# Designing a nanobody against a DUF2283 protein

The target, a DUF2283 domain-containing protein from Candidatus Pacearchaeota: MEKYNTNYDVEDDVLYIQNAEKEVDESVEFSKDIILDLDKKGNVIGVEIFYASEFLGLFNKDIDKKFLQNLNDGYIEYKDFRNIWFIVLVLESKDKKISQALPPLQKSEYISPLLAFT

The starting nanobody: EVQLVESGGGVVQPGRSLRLSCAASGFAFKDKSMHWVRQAPGKGLEWIGNIRVFGTKNYNPSLKSLVTISRDDSTNTLYLQMNSLRAEDTAIYYCARSKRPGEIRPGDFDSWGKGTLVTVSS

Here is the predicted structure of the unmutated complex.
């Protein structure tokens, strides 16, 4: 099991989970609320979600600010299939483990960070 | 109250190195992406780079080989190391706080310091 960094910013409601053993090559803003970290091979190794309790709570009501504030660990399960990223966040507290799939993310719909330098 | 205070500027000779500091207070520094931005005389704002929560750094490609950004979350301090300084690096240097990692333009930063002047002159 690869080691992951997990941080929840309770003030701004931001959840960030990143593989601690891999180097980020590029970060992409998939939407204004989701940033993905990619390695050199294009694998997703980090996910940062703004308004995380609100966003994830749409899919699972057990994911609220109280749960996110008490996380011990988090990690990412990821598959790359047919130009789509399939991402599951695995979130662990002392008493609870939730596996929450994100909506499938089509690669052709993200905004490239290279365009942000203009 | 959020405060960002830059320091370490001054007059420095070309070819030398300089380290700038940004002291942060009034917020959970460890949870925020932090940025360096500069403005040369008569020019617009130029993004230098950022450092995100787990230490991931992104740099302006034109400056990548000349600068290093670091942070010390135990002292709430952001750093900019600049090497092989040139006259064109003369500018006011600002630190800025972002809610969202990956934003690299002014207007989406929610807090700014007053800046520290670096003058590269022989």
């Amino acid at each position: 099991m690869e080691k992951y960094n997990t941080n929840y910013d309770v003030e701004d409601d931001v959840l960030y989970i990143q593989n601690a053993e891999k180097e980020v090559d590029e970060s992409v803003e998939f939407s204004k609320d989701i940033i993905l970290d990619l390695d050199k091979k294009g694998n997703v190794i980090g996910v940062e979600i703004f308004y995380a309790s609100e966003f994830l709570g749409l899919f699972n009501k057990d994911i609220d600010k109280k749960f996110l504030q008490n996380l011990n660990d988090g990690y990412i399960e990821y598959k790359d299939f047919r130009n789509i990223w399939f991402i599951v966040l695995v979130l662990e507290s002392k008493d609870k483990k939730i596996s929450q799939a994100l909506p499938p993310l089509q690669k052709s719909e993200y905004i490239s960070p290279l365009l942000a330098f203009t | 109250e959020v405060q960002l205070v830059e320091s370490g500027g001054g007059v420095v000779q070309p070819g030398r190195s300089l380290r700038l500091s940004c002291a942060a207070s009034g917020f959970a520094f460890k949870d925020k992406s932090m940025h360096w931005v500069r403005q040369a005389p008569g020019k617009g704002l130029e993004w230098i780079g950022n450092i995100r929560v787990f230490g991931t750094k992104n740099y302006n490609p034109s400056l990548k080989s000349l600068v290093t950004i670091s942070r010390d979350d135990s002292t709430n301090t952001l750093y900019l190391q600049m090497n092989s300084l040139r006259a064109e690096d003369t500018a006011i240097y600002y630190c800025a706080r972002s809610k969202r990692p990956g934003e690299i333009r002014p207007g989406d930063f929610d807090s700014w310091g007053k800046g520290t002047l670096v003058t590269v002159s022989s």

The site spans target strands bearing N7, Y16, Q18, I35 and F50, with many acidic residues, among them D9, D37, E48 and the loop pair E11 and D12. Effects on binding are judged from computed models of the complex and their interfaces, so neither structures nor outcomes are measured.

Numbering is sequential along each chain. Below, residues belong to the nanobody unless marked as the target's. Each mutant is built from and compared with the reference, the best design so far.

1. What does F54N/R105I do to the starting design? It ranks far worse. F54 in CDR2 lies against target N5, T6, N7, Y16 and Q18, while R105 in CDR3 only grazes target A116 and T118. The mutant cannot be placed reliably. Losing the broad aromatic ring is the likelier cause, though the two substitutions are not separated.

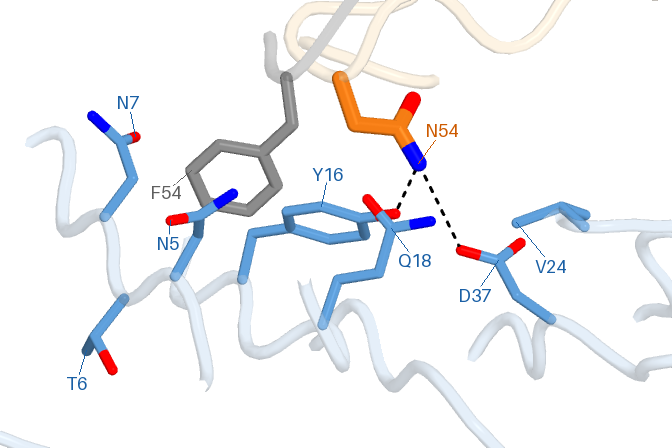
F54N near target N7, Y16 and Q18, with the old side chain gray, the new one orange and target residues blue. Dashes in these pictures mark polar contacts in a single prediction; the text goes by what most predictions agree on, which may be fewer bonds.

2. How does P101Q/G102S fare? This CDR3 pair is predicted to improve binding and becomes the reference. P101 rests on target E48 and F50; Q101 meets target Y16 and E48 and hydrogen-bonds to the latter through its backbone, plausibly using the NH that proline lacks. S102 makes only light contact. The pose shifts too: the A28 backbone bonds to target E11 and K99 reaches target D12, while R52 loses its salt bridge to target E48.

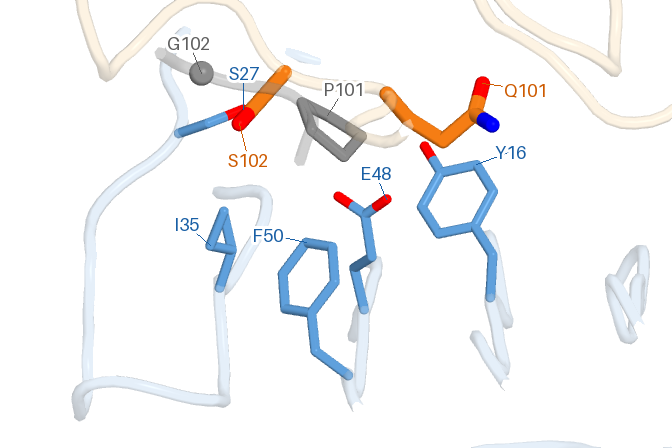
P101Q/G102S with target Y16, S27, I35, E48 and F50.

3. What follows from D31F/F54S? The mutant ranks far worse and has no dependable pose. It removes both the hydrogen bond from D31, in CDR1, to target N7 and the F54 ring. A small polar residue at 54 again accompanies a large drop, although the bulk of F31 may contribute.

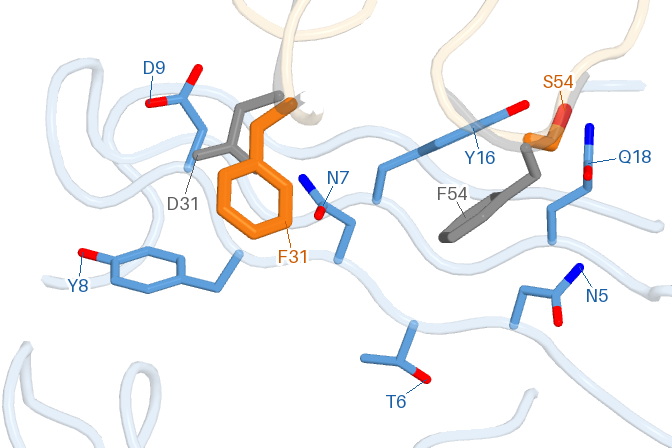
D31F/F54S laid onto the reference pose, near target N7, D9, Y16 and Q18.

4. Where does K32Q/R100Y rank? Far below the reference. K32 in CDR1 forms salt bridges with target D9, E11 and D12, and R100 in CDR3 leans on target F50. The mutant's placement is uncertain, but neutral glutamine cannot offset that acidic cluster, which may explain the loss.

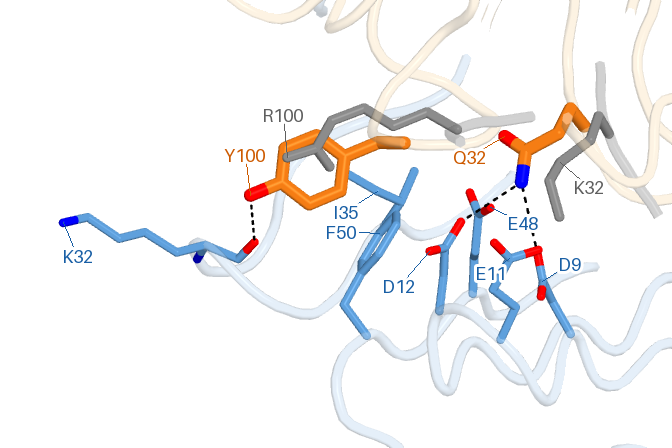
K32Q/R100Y with target D9, E11, D12 and F50.

5. What is the effect of R52H/I104R? The ranking hardly moves, and the reference stays. R52 in CDR2 hydrogen-bonds to target Y16 and S27 and pairs with target D37; the shorter H52 bonds to target Q18 instead. In CDR3, I104 covers target S27, V28, E29 and I35, whereas R104 finds no lasting partner. The contacts do not explain why these losses cost so little.

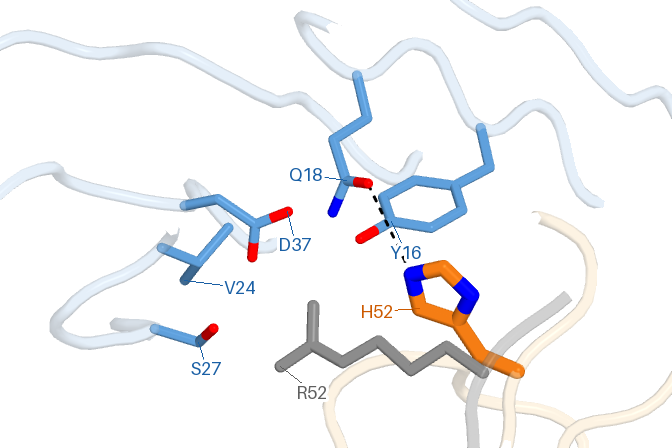
R52H among target Y16, Q18, S27 and D37.

6. How does F27S/R105N compare? It ranks about level and is not kept. Position 27 in CDR1 just brushes target E11 with either side chain. N105 gives up the salt bridge that R105 now makes with target E29, and A28 loses its backbone bond to target E11. A new salt bridge from K99 to target D12 may compensate.

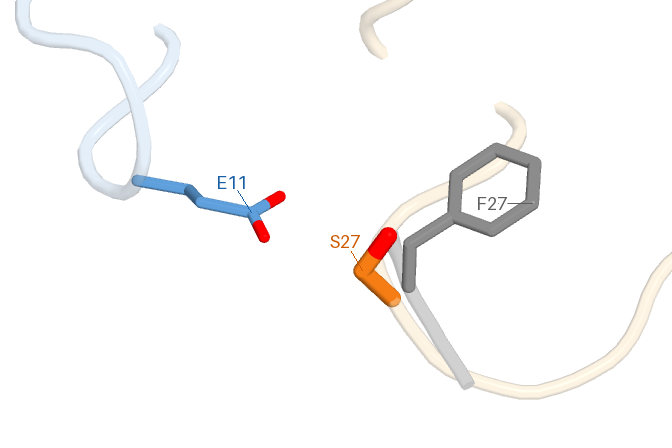
F27S beside target E11.

7. What happens with T56I/P106I? The mutant ranks better, and both substitutions carry forward. In CDR2, T56 hydrogen-bonds to target Q18; I56 instead packs against target Y16 and Q18. A larger nonpolar side chain plausibly suits the tyrosine ring. Position 106 has no stable contact either way, but replacing its proline could affect the shape of CDR3.

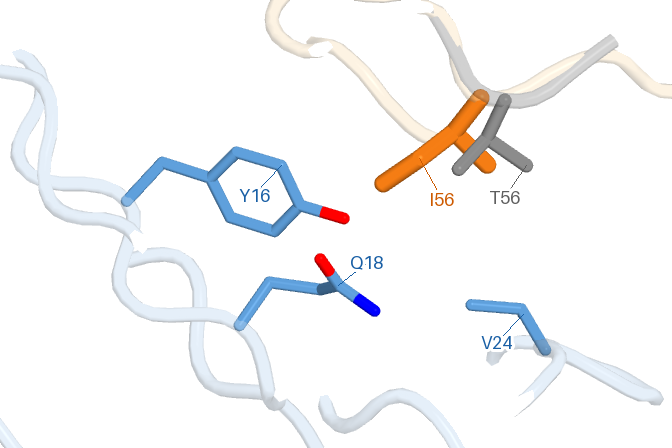
T56I with target Y16, Q18 and V24.

8. What does R52M/K99H do? It is predicted to impair binding severely. M52 touches target Y16 but cannot reproduce arginine's hydrogen bonds or its salt bridge to target D37. H99 sits against target F50, abandoning the lysine's salt bridge to target D12. Since the earlier H52 mutant holds level, losing R52 alone seems an insufficient explanation; methionine itself, the change at 99 or the combined loss of charge may matter.

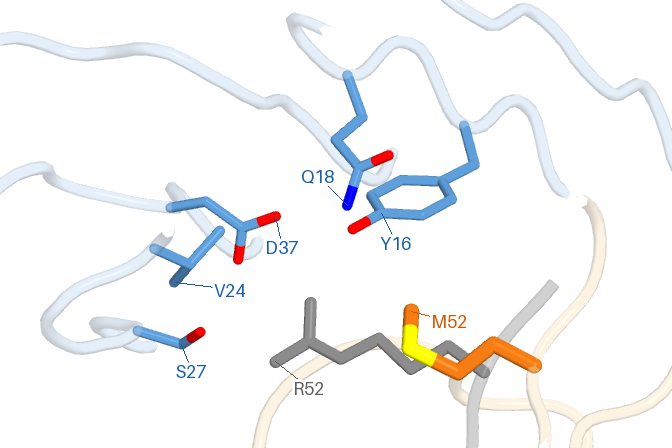
R52M near target Y16, S27 and D37.

9. How does V53I/K99R rank? About the same, leaving the reference in place. I53 in CDR2 contacts target N7 and Y16 just as valine does, and R99 preserves the salt bridge to target D12. Both substitutions conserve the chemistry, which fits the tie.

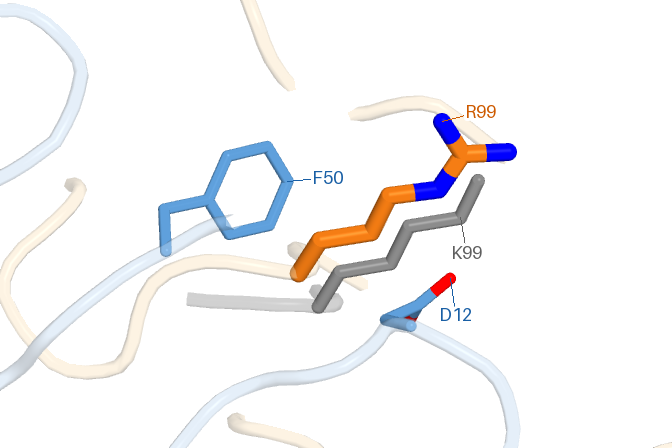
K99R with target D12 and F50.

10. What comes of F27L/K99E? A far worse ranking. L27 remains at the fringe of target E11, but E99 puts a negative charge next to target D12, where lysine forms a salt bridge. Repulsion is the likely problem, even though R97 now pairs with that aspartate.

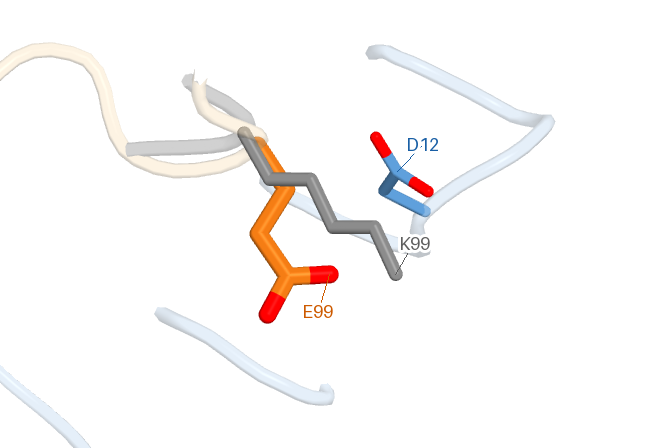
K99E beside target D12.

11. Where does A28T/K99R land? It roughly ties with the reference and is set aside. T28 in CDR1 keeps alanine's backbone bond to target E11 and adds one through its hydroxyl. R99 lies against target D12 and F50, this time without the salt bridge, so gain and loss may cancel.

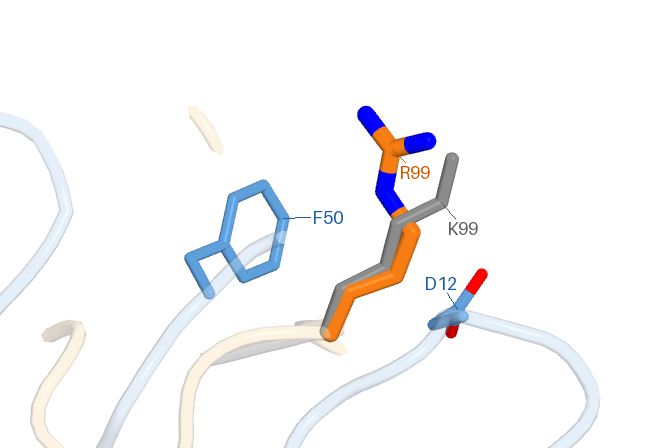
K99R near target D12 and F50.

12. And A28T/N58K? This pair is predicted to improve binding and becomes the reference. T28 again adds a side-chain bond to target E11. In CDR2, N58 has no regular partner, whereas the longer K58 reaches the backbone of target D25. I104 also settles onto target S27, V28 and E29. The previous tie hints that K58 matters, but that mutant also differs at 99.

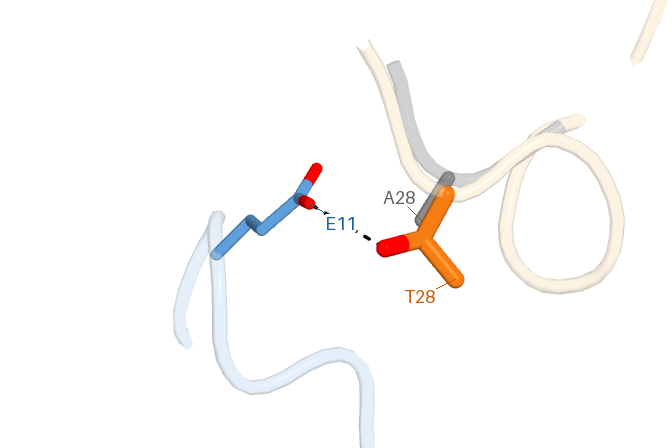
A28T beside target E11.

13. How does F27W/K58R perform? It ranks worse. R58 retains the bond to the target D25 backbone, and W27 still only skims target E11. However, the T28 backbone bond and the K32 salt bridge to that glutamate disappear, suggesting that the bulky tryptophan disturbs CDR1.

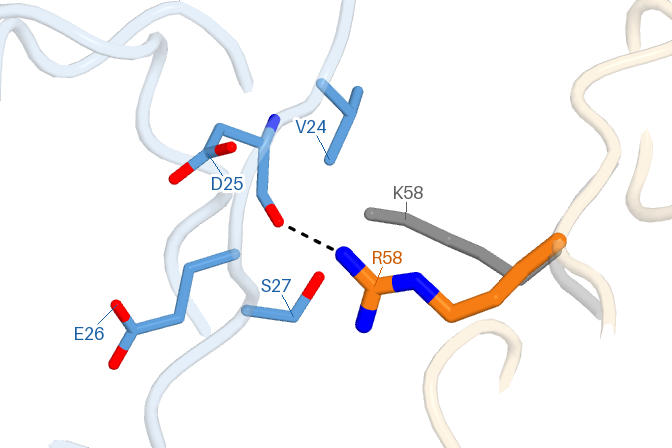
K58R along target V24, D25, E26 and S27.

14. What does K30S/D108G change? Predicted binding is essentially unchanged, and the reference stands. K30 in CDR1 scarcely reaches target N7, while S30 and both residues at 108 make no persistent contact. These positions appear peripheral. Elsewhere, K99 gains a salt bridge to target D12 and I104 loses packing.

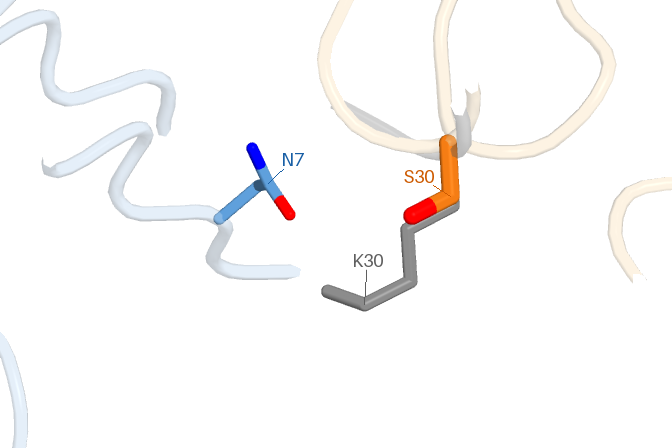
K30S near target N7.

15. What is the result of D31N/I106P? The mutant is predicted to impair binding. D31 sits close to target D9, so removing its charge might look helpful. N31 still touches that aspartate, but the hydrogen bond to target N7 is gone. The restored P106 has no steady contact, though it could share the blame through loop shape.

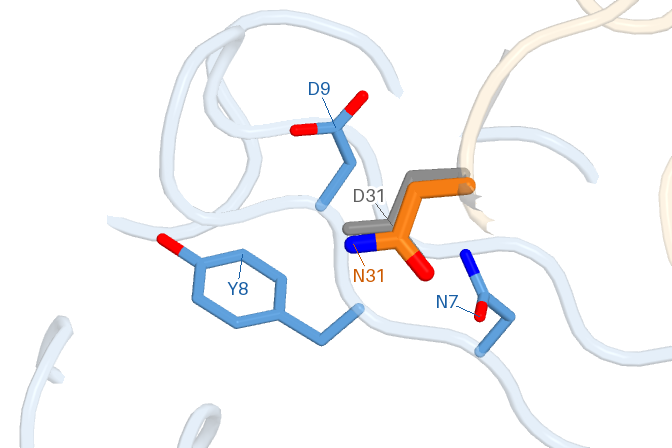
D31N with target N7, Y8 and D9.

16. How does F27I/S102P turn out? It ranks below the reference. I27 remains marginal, while P102 presses on target E29 and I35, replacing serine's light contacts. The pose shifts, parting K58 from target D25, R100 from target F50 and Q101 from target Y16. Proline's rigid backbone may gain local packing at the expense of the wider fit.

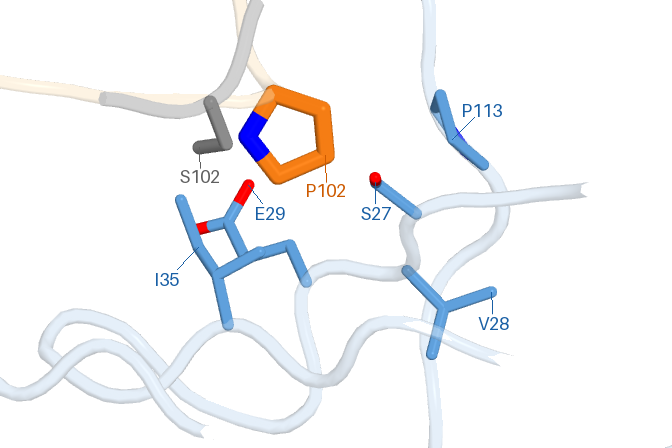
S102P near target E29 and I35, with the old binder laid onto the new pose.

17. What about F27R/S102L? Predicted binding falls sharply. Each new side chain makes more contact than the old: R27 forms salt bridges with target E11 and D12, and L102 fits against target S27 and I35. Yet T28 loses its bonds to target E11, and V53 leaves target Y16. The larger residues may displace interactions worth more than those they add.

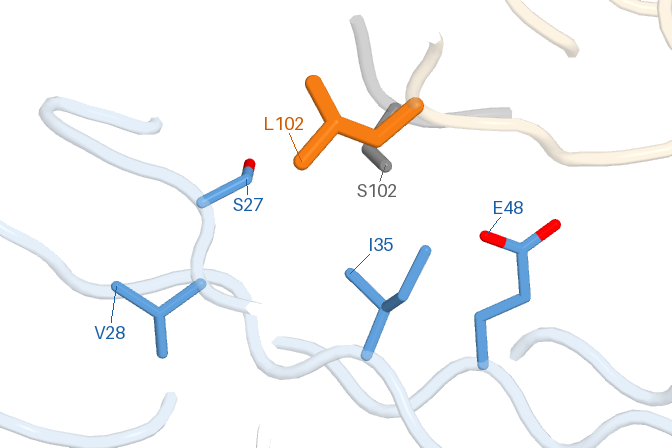
S102L with target S27, V28, I35 and E48.

18. Where does D31N/K99R stand? It ranks worse. This time N31 keeps the hydrogen bond to target N7, and R99 adds a salt bridge to target D12, so the local contacts do not explain the drop. I104 loses packing, but it also does so in a mutant that ties. Both D31N mutants fall while the other K99R mutants hold level, which points tentatively to a preference for aspartate at 31.

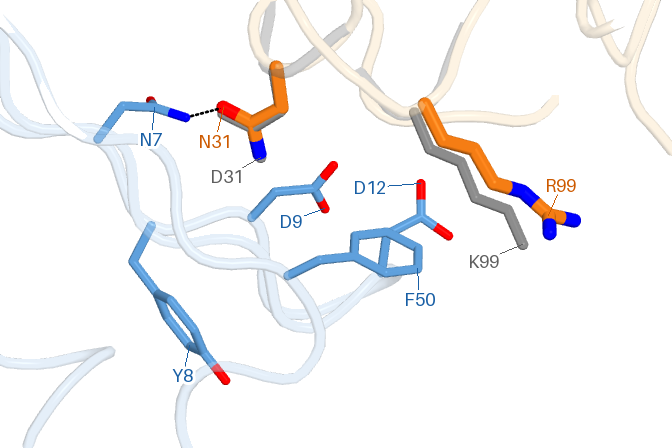
D31N/K99R with target N7, D9, D12 and F50.

19. What does D31Q/F54M do? It is predicted to impair binding greatly. Q31 touches target D9 without bonding to target N7. Of the patch that F54 covers, M54 reaches only target N5. Flexible methionine seems a poor stand-in for the flat ring, although the change at 31 may add to the damage.

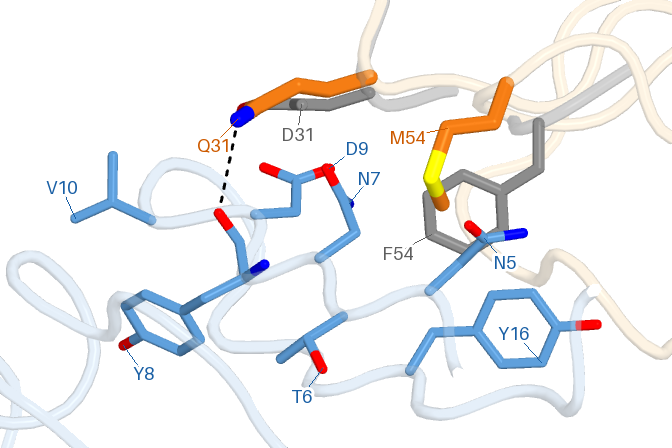
D31Q/F54M near target N5, N7, D9 and Y16.

The best design is mutant 12, which carries A28T/T56I/N58K/P101Q/G102S/P106I. It ranks far better than the start, and its interface is predicted with confidence.

Its sequence: EVQLVESGGGVVQPGRSLRLSCAASGFTFKDKSMHWVRQAPGKGLEWIGNIRVFGIKKYNPSLKSLVTISRDDSTNTLYLQMNSLRAEDTAIYYCARSKRQSEIRIGDFDSWGKGTLVTVSS

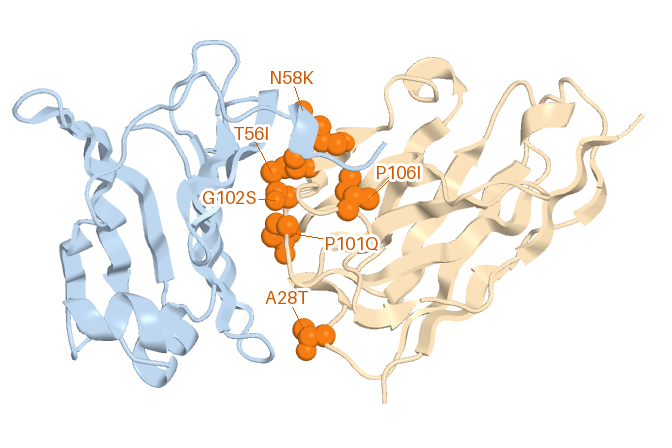
The final complex, with the target pale blue, the nanobody pale orange and side chains that differ from the start as orange spheres.

Because substitutions come in pairs, what this target wants at any one position is an inference. The predictions favor an aromatic ring at 54 over target N5, T6, N7, Y16 and Q18, flanked by branched nonpolar residues at 53 and 56. They favor positive charge at 32 and 99, facing the acidic cluster of target D9, E11 and D12, yet aspartate at 31 despite the like charge nearby.

Around this core, the preferred design has hydrogen bonds from T28 to target E11, from K58 to the target D25 backbone and from the Q101 backbone to target E48. R52 pairs with target D37 and I104 packs by target I35, though one mutant replaces both at little cost.

The predictions argue against removing the ring at 54, neutralizing 32, placing an acid at 99, or putting proline or leucine at 102. Tryptophan and arginine at 27 are also suspect: both accompany the loss of neighboring bonds to target E11.